# Designing a minibinder against a Clostridium DUF3870 protein

A valine near the end of a helix marks this site on the DUF3870 domain-containing protein from Clostridium. In the starting model, a 75-residue minibinder surrounds it with arginine, phenylalanine and leucine side chains. Every structure and outcome here is computed, so binding is forecast by a model's rating of the interface and never measured.

Target sequence: MRKNKIFISAYSKLPQGISAAEIYVEAAMSLVVDRNTGTIYDMECTLATDIAKEYIKDIVVGRNINQIDDIIQDIKDNYLGTAQRAVIAVLTNCYKRYMLVHVNFDENK

Starting binder: SRRLRRRFQNLIDSLREGDSPYARIFRETLERDLGSLASVDRAQRELKRRIPGVSDRRLRAFARLADIYLNPRYQ

Predicted structure:
Amino acid sequence: MRKNKIFISAYSKLPQGISAAEIYVEAAMSLVVDRNTGTIYDMECTLATDIAKEYIKDIVVGRNINQIDDIIQDIKDNYLGTAQRAVIAVLTNCYKRYMLVHVNFDENK
Amino acid sequence: SRRLRRRFQNLIDSLREGDSPYARIFRETLERDLGSLASVDRAQRELKRRIPGVSDRRLRAFARLADIYLNPRYQ
Repeated sequence: MRKNKIFISAYSKLPQGISAAEIYVEAAMSLVVDRNTGTIYDMECTLATDIAKEYIKDIVVGRNINQIDDIIQDIKDNYLGTAQRAVIAVLTNCYKRYMLVHVNFDENK
Repeated sequence: SRRLRRRFQNLIDSLREGDSPYARIFRETLERDLGSLASVDRAQRELKRRIPGVSDRRLRAFARLADIYLNPRYQ
């Protein structure tokens, strides 16, 4: 039996700074989304502080993953932390995995 | 370009992760004409041709997946 709520997780690792120094910003994100509608029910991510985690969660939860451009823009405008690019990348990777569900599996039965 | 070809390869690699005849047809069609945006449209047509019952929703999902991988605004 396929559940309506599905779990998606992804990871990003982005280089930061000059190319001579091998410095990376890493992020992981987990989402609980509605398989068919794309409604995001829950989110957890590996940001360094609880304030940052809650702030991104407040932007993301309740939104639709199919409206990722709007979510990305909100993060760009309002999350001015050093991990901004990593958060956007890992959210984008979650969306890629969500879309792979739809290309690989049958629609609602 | 090299960047576009790399983005196509990333999309192709992701489509290999699934065990789906839809993903296989789409991937194989992209591989025939590497780095060409026209190959996305051709892959859509090939899906319809080889699997006539493919839903519009699934076709749109492939188009959206290709957009998120290939559009530079997501880089």

That valine is the target's V103. Its helix also presents Y95, K96, M99 and L100, then runs into a loop carrying F105, D106 and E107. Each step makes one or more replacements in the binder and is compared with the template, the best design so far.

## Helix 1 and the target's L100

Q: What does S14F do in the binder's first helix?

A: It is predicted to be deleterious. Serine rests against the target's L100, and phenylalanine extends that contact to K96 and R97. Although polar contacts form elsewhere, the binder's L65 loses the target's L100 and V103, suggesting that the ring displaces useful packing. The template keeps S14.

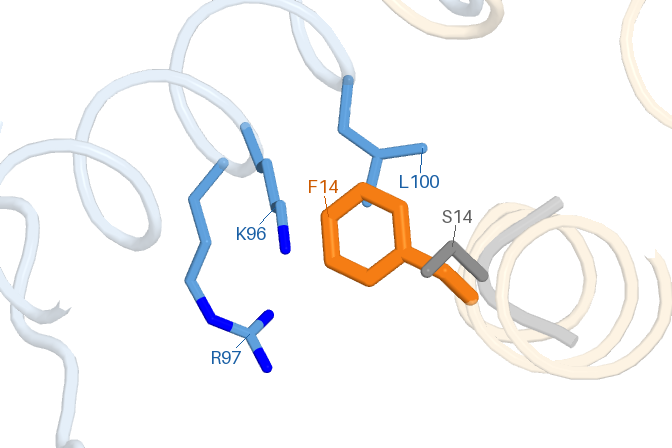
S14F near the target's K96, R97 and L100, with the old side chain gray, the new one orange and target residues blue. Throughout, dashed lines are the polar contacts of just the one model drawn; the text counts only contacts that most of the models share.

## Helix 4 and the end of the target's helix

Q: How does R58W fare?

A: The prediction is strongly deleterious, and the binder no longer settles into a reliable position. R58 hydrogen-bonds to the backbone of the target's V103 and F105 and forms a salt bridge with D106. Tryptophan has neither the charge nor the spread of hydrogen-bond donors that this seems to require. R58 stays.

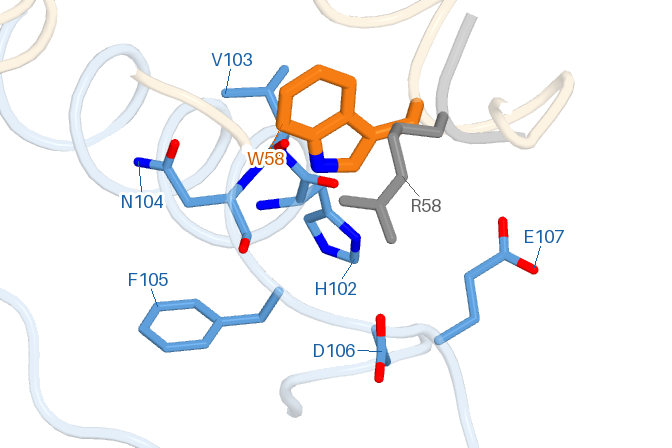
R58W, laid onto the earlier design's pose, near the target's V103, F105 and D106.

Q: What about S55R/R57L/R58K?

A: This set is predicted to be highly deleterious, leaving the docking uncertain. In the template, S55 hydrogen-bonds to the target's E107, and R57 lies against E107 while bonding to the N36 backbone. Lysine preserves the charge at 58, but the surrounding polar network is probably disrupted. No single replacement can be blamed, and none is kept.

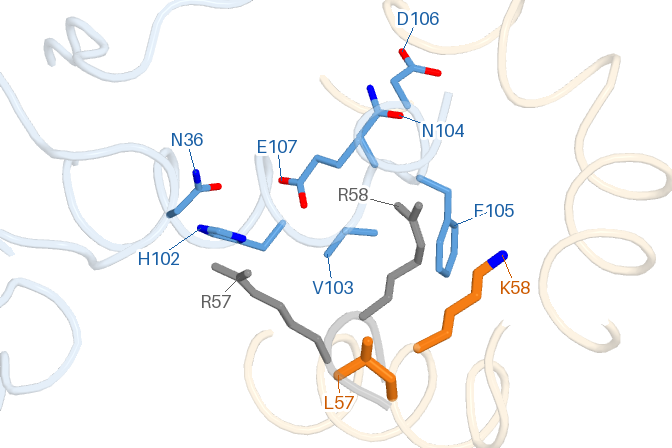
R58K and R57L near the target's N36, V103, D106 and E107.

## The middle of the helical face

Q: What comes of L15I/L65I/Y69F?

A: A strongly deleterious prediction, with no dependable model of the complex. The binder's L15 only grazes the target's L100 and V103, L65 nestles among M99, L100 and V103, and Y69 leans on K96. Isoleucine branches closer to the backbone than leucine and may fit poorly, though the effects cannot be separated. The template is unchanged.

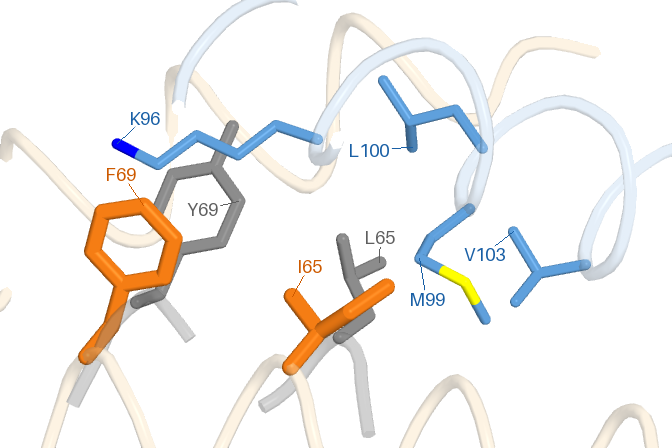
L65I and Y69F, laid onto the earlier design's pose, near the target's K96, M99, L100 and V103.

Q: How does L15K/R58Q/Y69D compare?

A: It is predicted to be severely deleterious, and the binder's placement is unresolved. The set puts a charge near the target's hydrophobic L100, removes the charge paired with D106, and takes away the ring against K96. Any of these could contribute, and all are discarded.

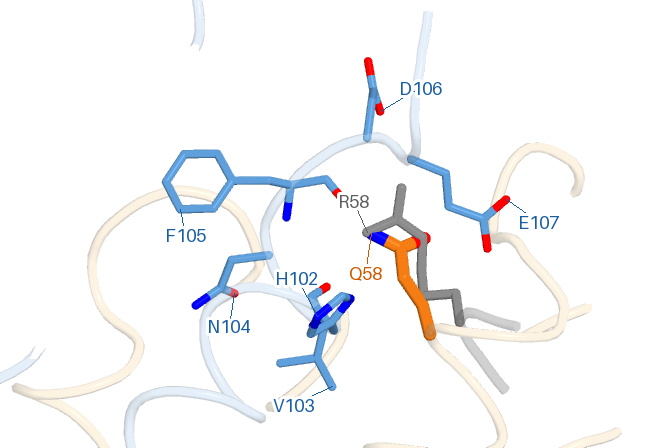
R58Q, laid onto the earlier design's pose, near the target's V103, F105 and D106.

Q: What is the effect of L65F?

A: The predicted effect is strongly deleterious, and no trustworthy arrangement emerges. Leucine sits among the target's M99, L100 and V103. Phenylalanine is also hydrophobic, so its larger, rigid shape is the likely problem. L65 remains.

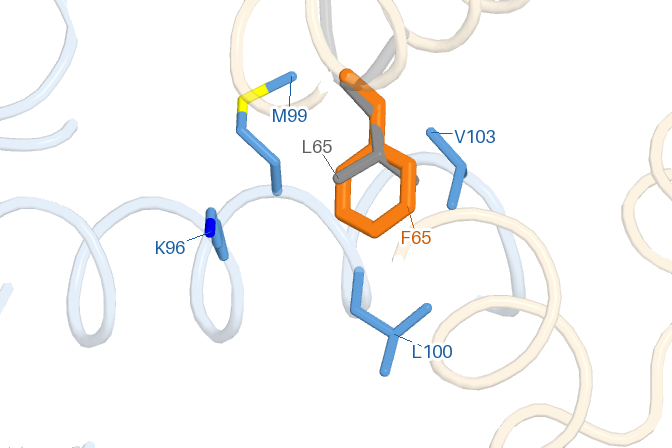
L65F near the target's K96, M99, L100 and V103.

## Along the edges of helix 4

Q: What happens with R57K/I68Q/R73K?

A: Together they are predicted to be highly deleterious. The lysines preserve the arginines' contacts, K57 with the target's N36 and E107, and K73 with its D69. Glutamine at binder position 68 still meets Y95 and K96 but loses T92, and the binder's L65 leaves V103. Poorer hydrophobic packing is a plausible, unisolated cause. The set is dropped.

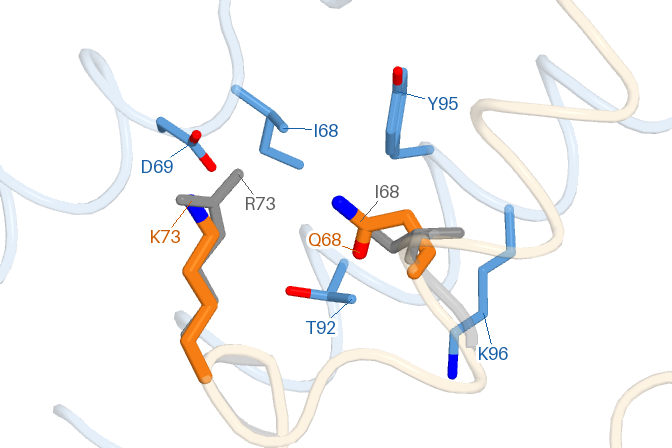
I68Q and R73K near the target's D69, T92, Y95 and K96.

Q: How does R64M do?

A: On this template it is predicted to be strongly deleterious, with the binding geometry left in doubt. R64 lies along the target's Y95 and M99 and hydrogen-bonds to Y95. Methionine cannot supply the same bond, which may matter in these surroundings. The replacement is not adopted.

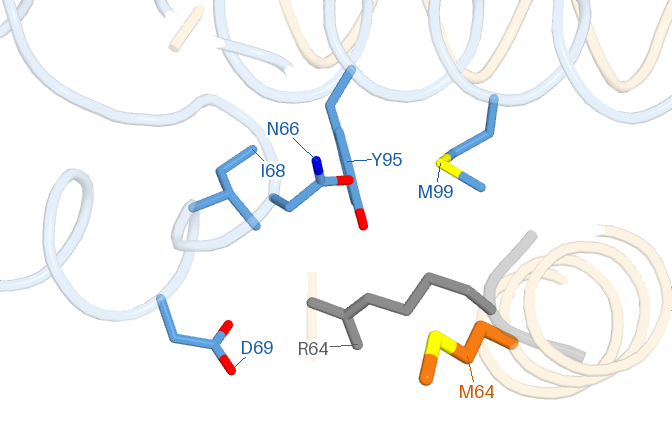
R64M, laid onto the earlier design's pose, near the target's Y95 and M99.

Q: And S20H/R58Q/Y69Q?

A: The outcome is predicted to be very deleterious, without a credible docked position. The binder's S20 normally touches the target's N104, and Y69 touches K96. Glutamine at 58 again forfeits the D106 salt bridge, but the other replacements cloud its share of the loss. The template stands.

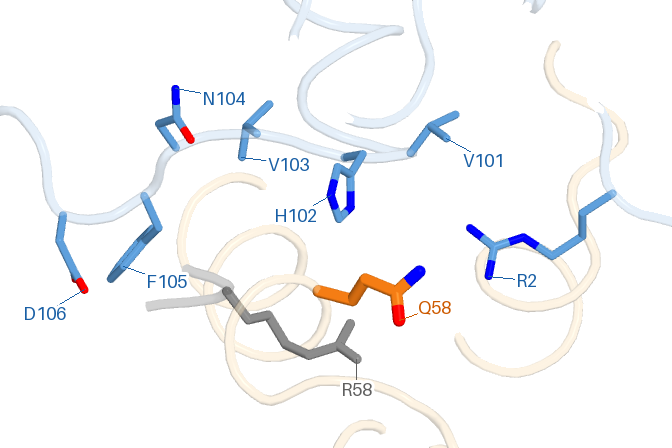
R58Q near the target's V103, F105 and D106.

Q: What does I68D do?

A: It is predicted to be severely deleterious, and the model cannot place the binder with confidence. The binder's I68 covers the target's T92, Y95 and K96. Although a lysine is nearby, the spot appears to need nonpolar bulk, and burying a carboxylate is costly. Isoleucine stays.

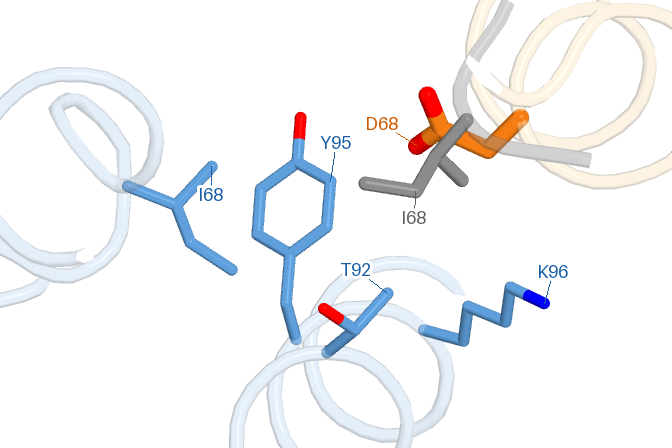
I68D near the target's T92, Y95 and K96.

## Around the target's V103 and N104

Q: What follows from G18Y, in the loop after helix 1?

A: This replacement is predicted to be beneficial. Glycine hardly reaches the target's N104, whereas tyrosine lies against L100, N104 and F105, and the binder's S20 gains a hydrogen bond to N104. The ring probably covers surface that was left open. G18Y enters the template.

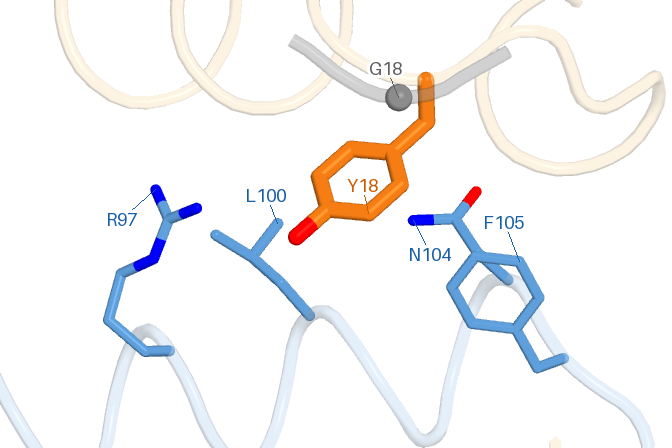
G18Y near the target's L100, N104 and F105.

Q: How does the new template take R58Y/F62V/R73Y?

A: The prediction is strongly deleterious. Y58 keeps a hydrogen bond to the target's V103 backbone and touches V103 and E107, but the D106 salt bridge disappears. V62 still meets V103 with a smaller side chain, Y73 only skims the target, and S20 loses its bond to N104. The missing charge pair may be part of the explanation. None is retained.

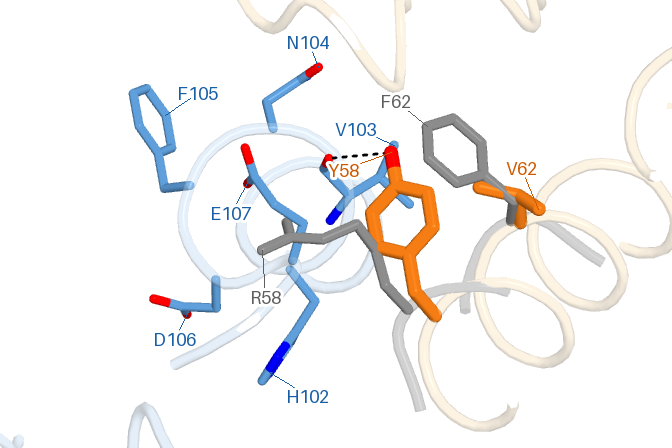
R58Y and F62V near the target's V103, D106 and E107.

Q: What about F62D?

A: It is predicted to be highly deleterious, yielding no reliable complex. F62 rests on the target's V103, and aspartate would offer that nonpolar side chain a charge in place of a ring, probably a poor exchange. F62 stays.

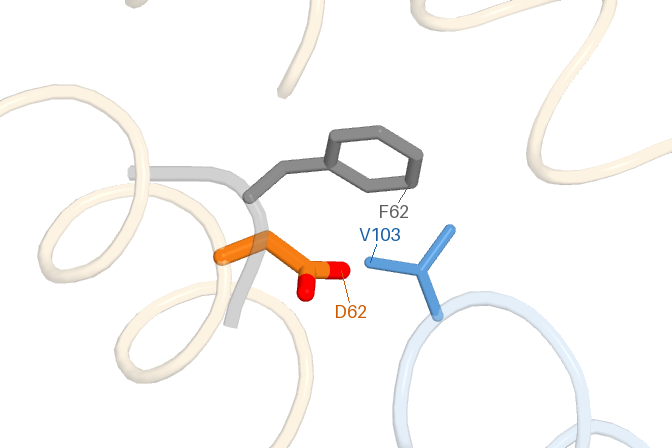
F62D beside the target's V103.

Q: What does L15K do alone?

A: It too is predicted to be strongly deleterious, with the docking unsettled. In this template L15 sits against the target's L100. Lysine may be poorly tolerated there, or may disturb the binder's own fold. Leucine is kept.

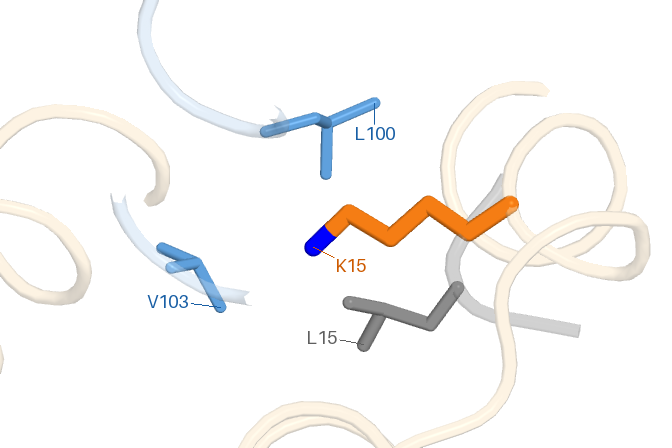
L15K near the target's L100 and V103.

Q: How does F62W fare?

A: The model predicts a deleterious effect. Tryptophan keeps the contact with the target's V103, adds a hydrogen bond to its backbone and reaches N104. These added contacts do not explain the decline, and the template retains phenylalanine.

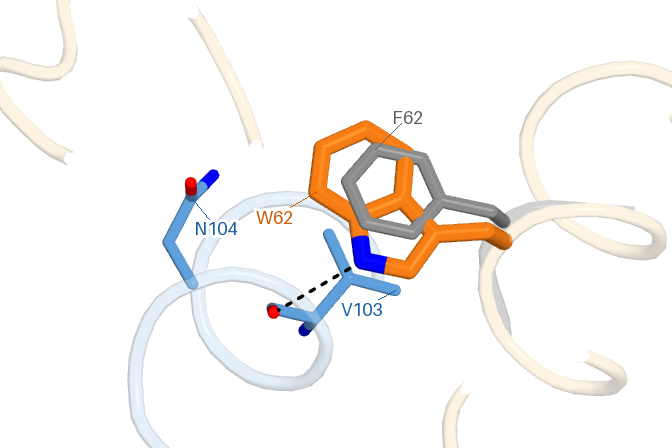
F62W near the target's V103 and N104.

Q: What results from Y18M/R58Y/A61V?

A: A severely deleterious prediction, with no convincing placement. The set removes the ring against the target's L100, N104 and F105, gives up the D106 salt bridge, and enlarges an alanine that brushes M99, H102 and V103. Their separate costs are unknown, and all are set aside.

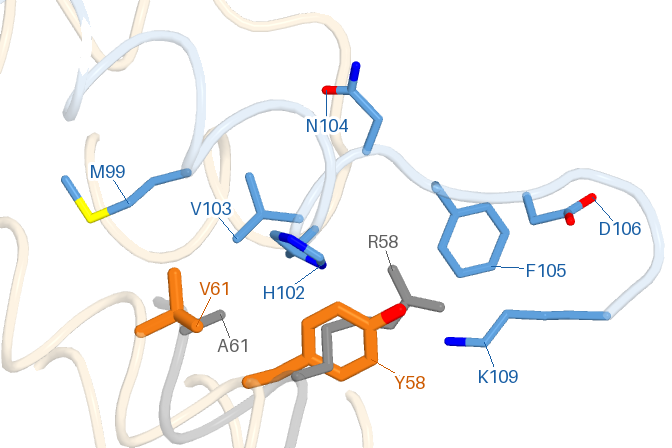
R58Y and A61V near the target's M99, H102, V103 and D106.

## Helix 4, from the target's Y95 to D106

Q: What does Y69F do alone?

A: It is predicted to be beneficial. Both rings lie against the target's K96, so the contacts offer no clear reason, though shedding a hydroxyl may suit the lysine's hydrocarbon stem. This replacement also appears in the deleterious L15I/L65I/Y69F set, showing how a group can mask a useful member. Y69F joins the template.

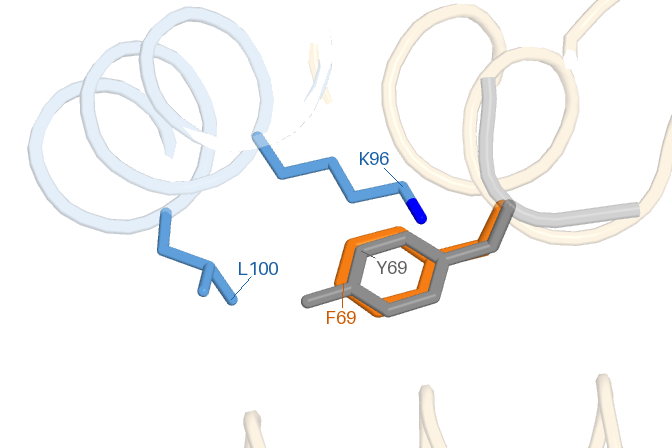
Y69F near the target's K96 and L100.

Q: What about Q44M/R64M/I68L?

A: The combination is predicted to be beneficial and becomes the template. Position 44, in helix 3, has no steady target contact before or after. M64 lies along the target's Y95 and M99 without arginine's hydrogen bond, and L68 holds Y95 and K96 but releases T92. The binder's R57 and A61 gain contacts with H102, and R58 with V103, while L15 and Y18 lose L100.

This suggests a slight reseating of the binder, though no replacement can take the credit. R64M alone is strongly deleterious in the earlier prediction, so its effect apparently depends on its companions or the changed template.

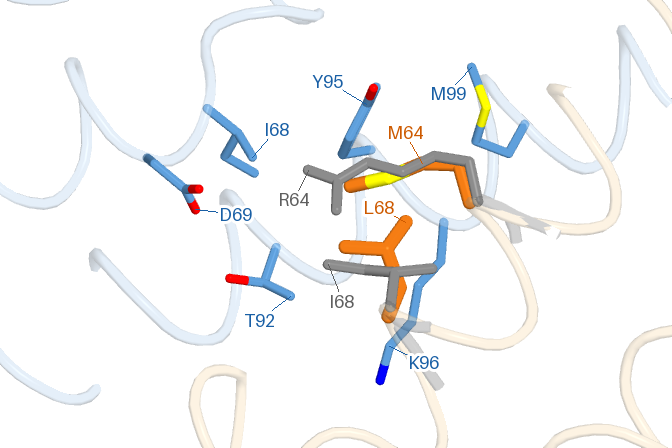
R64M and I68L near the target's T92, Y95, K96 and M99.

Q: What happens with R58Y alone?

A: It is predicted to be strongly deleterious, and the binder's position becomes uncertain. R58 lies against the target's V103, bonds to its backbone and pairs with D106. As with tryptophan, a neutral ring seems unable to cover all these roles. Arginine stays.

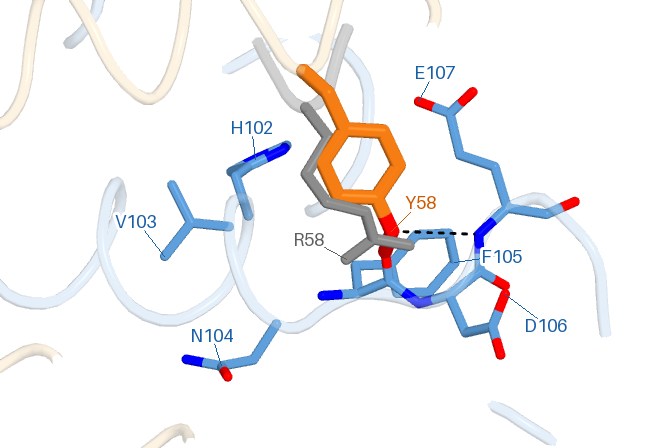
R58Y near the target's V103 and D106.

## The interface as a whole

The best design carries G18Y/Q44M/R64M/I68L/Y69F. It is predicted to bind far better than the start, and its interface is modelled with confidence.

Final binder: SRRLRRRFQNLIDSLREYDSPYARIFRETLERDLGSLASVDRAMRELKRRIPGVSDRRLRAFAMLADLFLNPRYQ

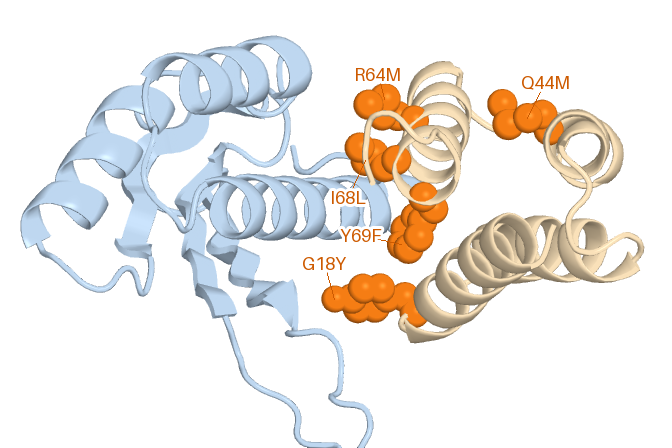
The final complex, with the target pale blue, the binder pale orange and side chains that differ from the start as orange spheres.

The predictions favor a binder that lays a hydrophobic face along the target's helix and meets its end with polar groups. Arginine at binder position 58 serves the target's V103 backbone and D106, and every variant replacing it fares much worse. R57 adds hydrogen bonds around the target's H102 and F105.

In the middle, the binder does best with phenylalanine at 62 against V103, leucine at 65 among M99, L100 and V103, and leucine at 15. Toward the target's Y95 and K96, the favored side chains are nonpolar: phenylalanine at 69 and, within the combination tested, methionine at 64 and leucine at 68. Tyrosine at 18 suits the surface around the target's N104 and F105.

The predictions argue against charges at binder positions 15, 62 and 68, aromatic rings at 14, 58 and 65, and a larger ring at 62. Extra bulk is favored at the loop position that begins as glycine, but not where the side chains tested already fit closely.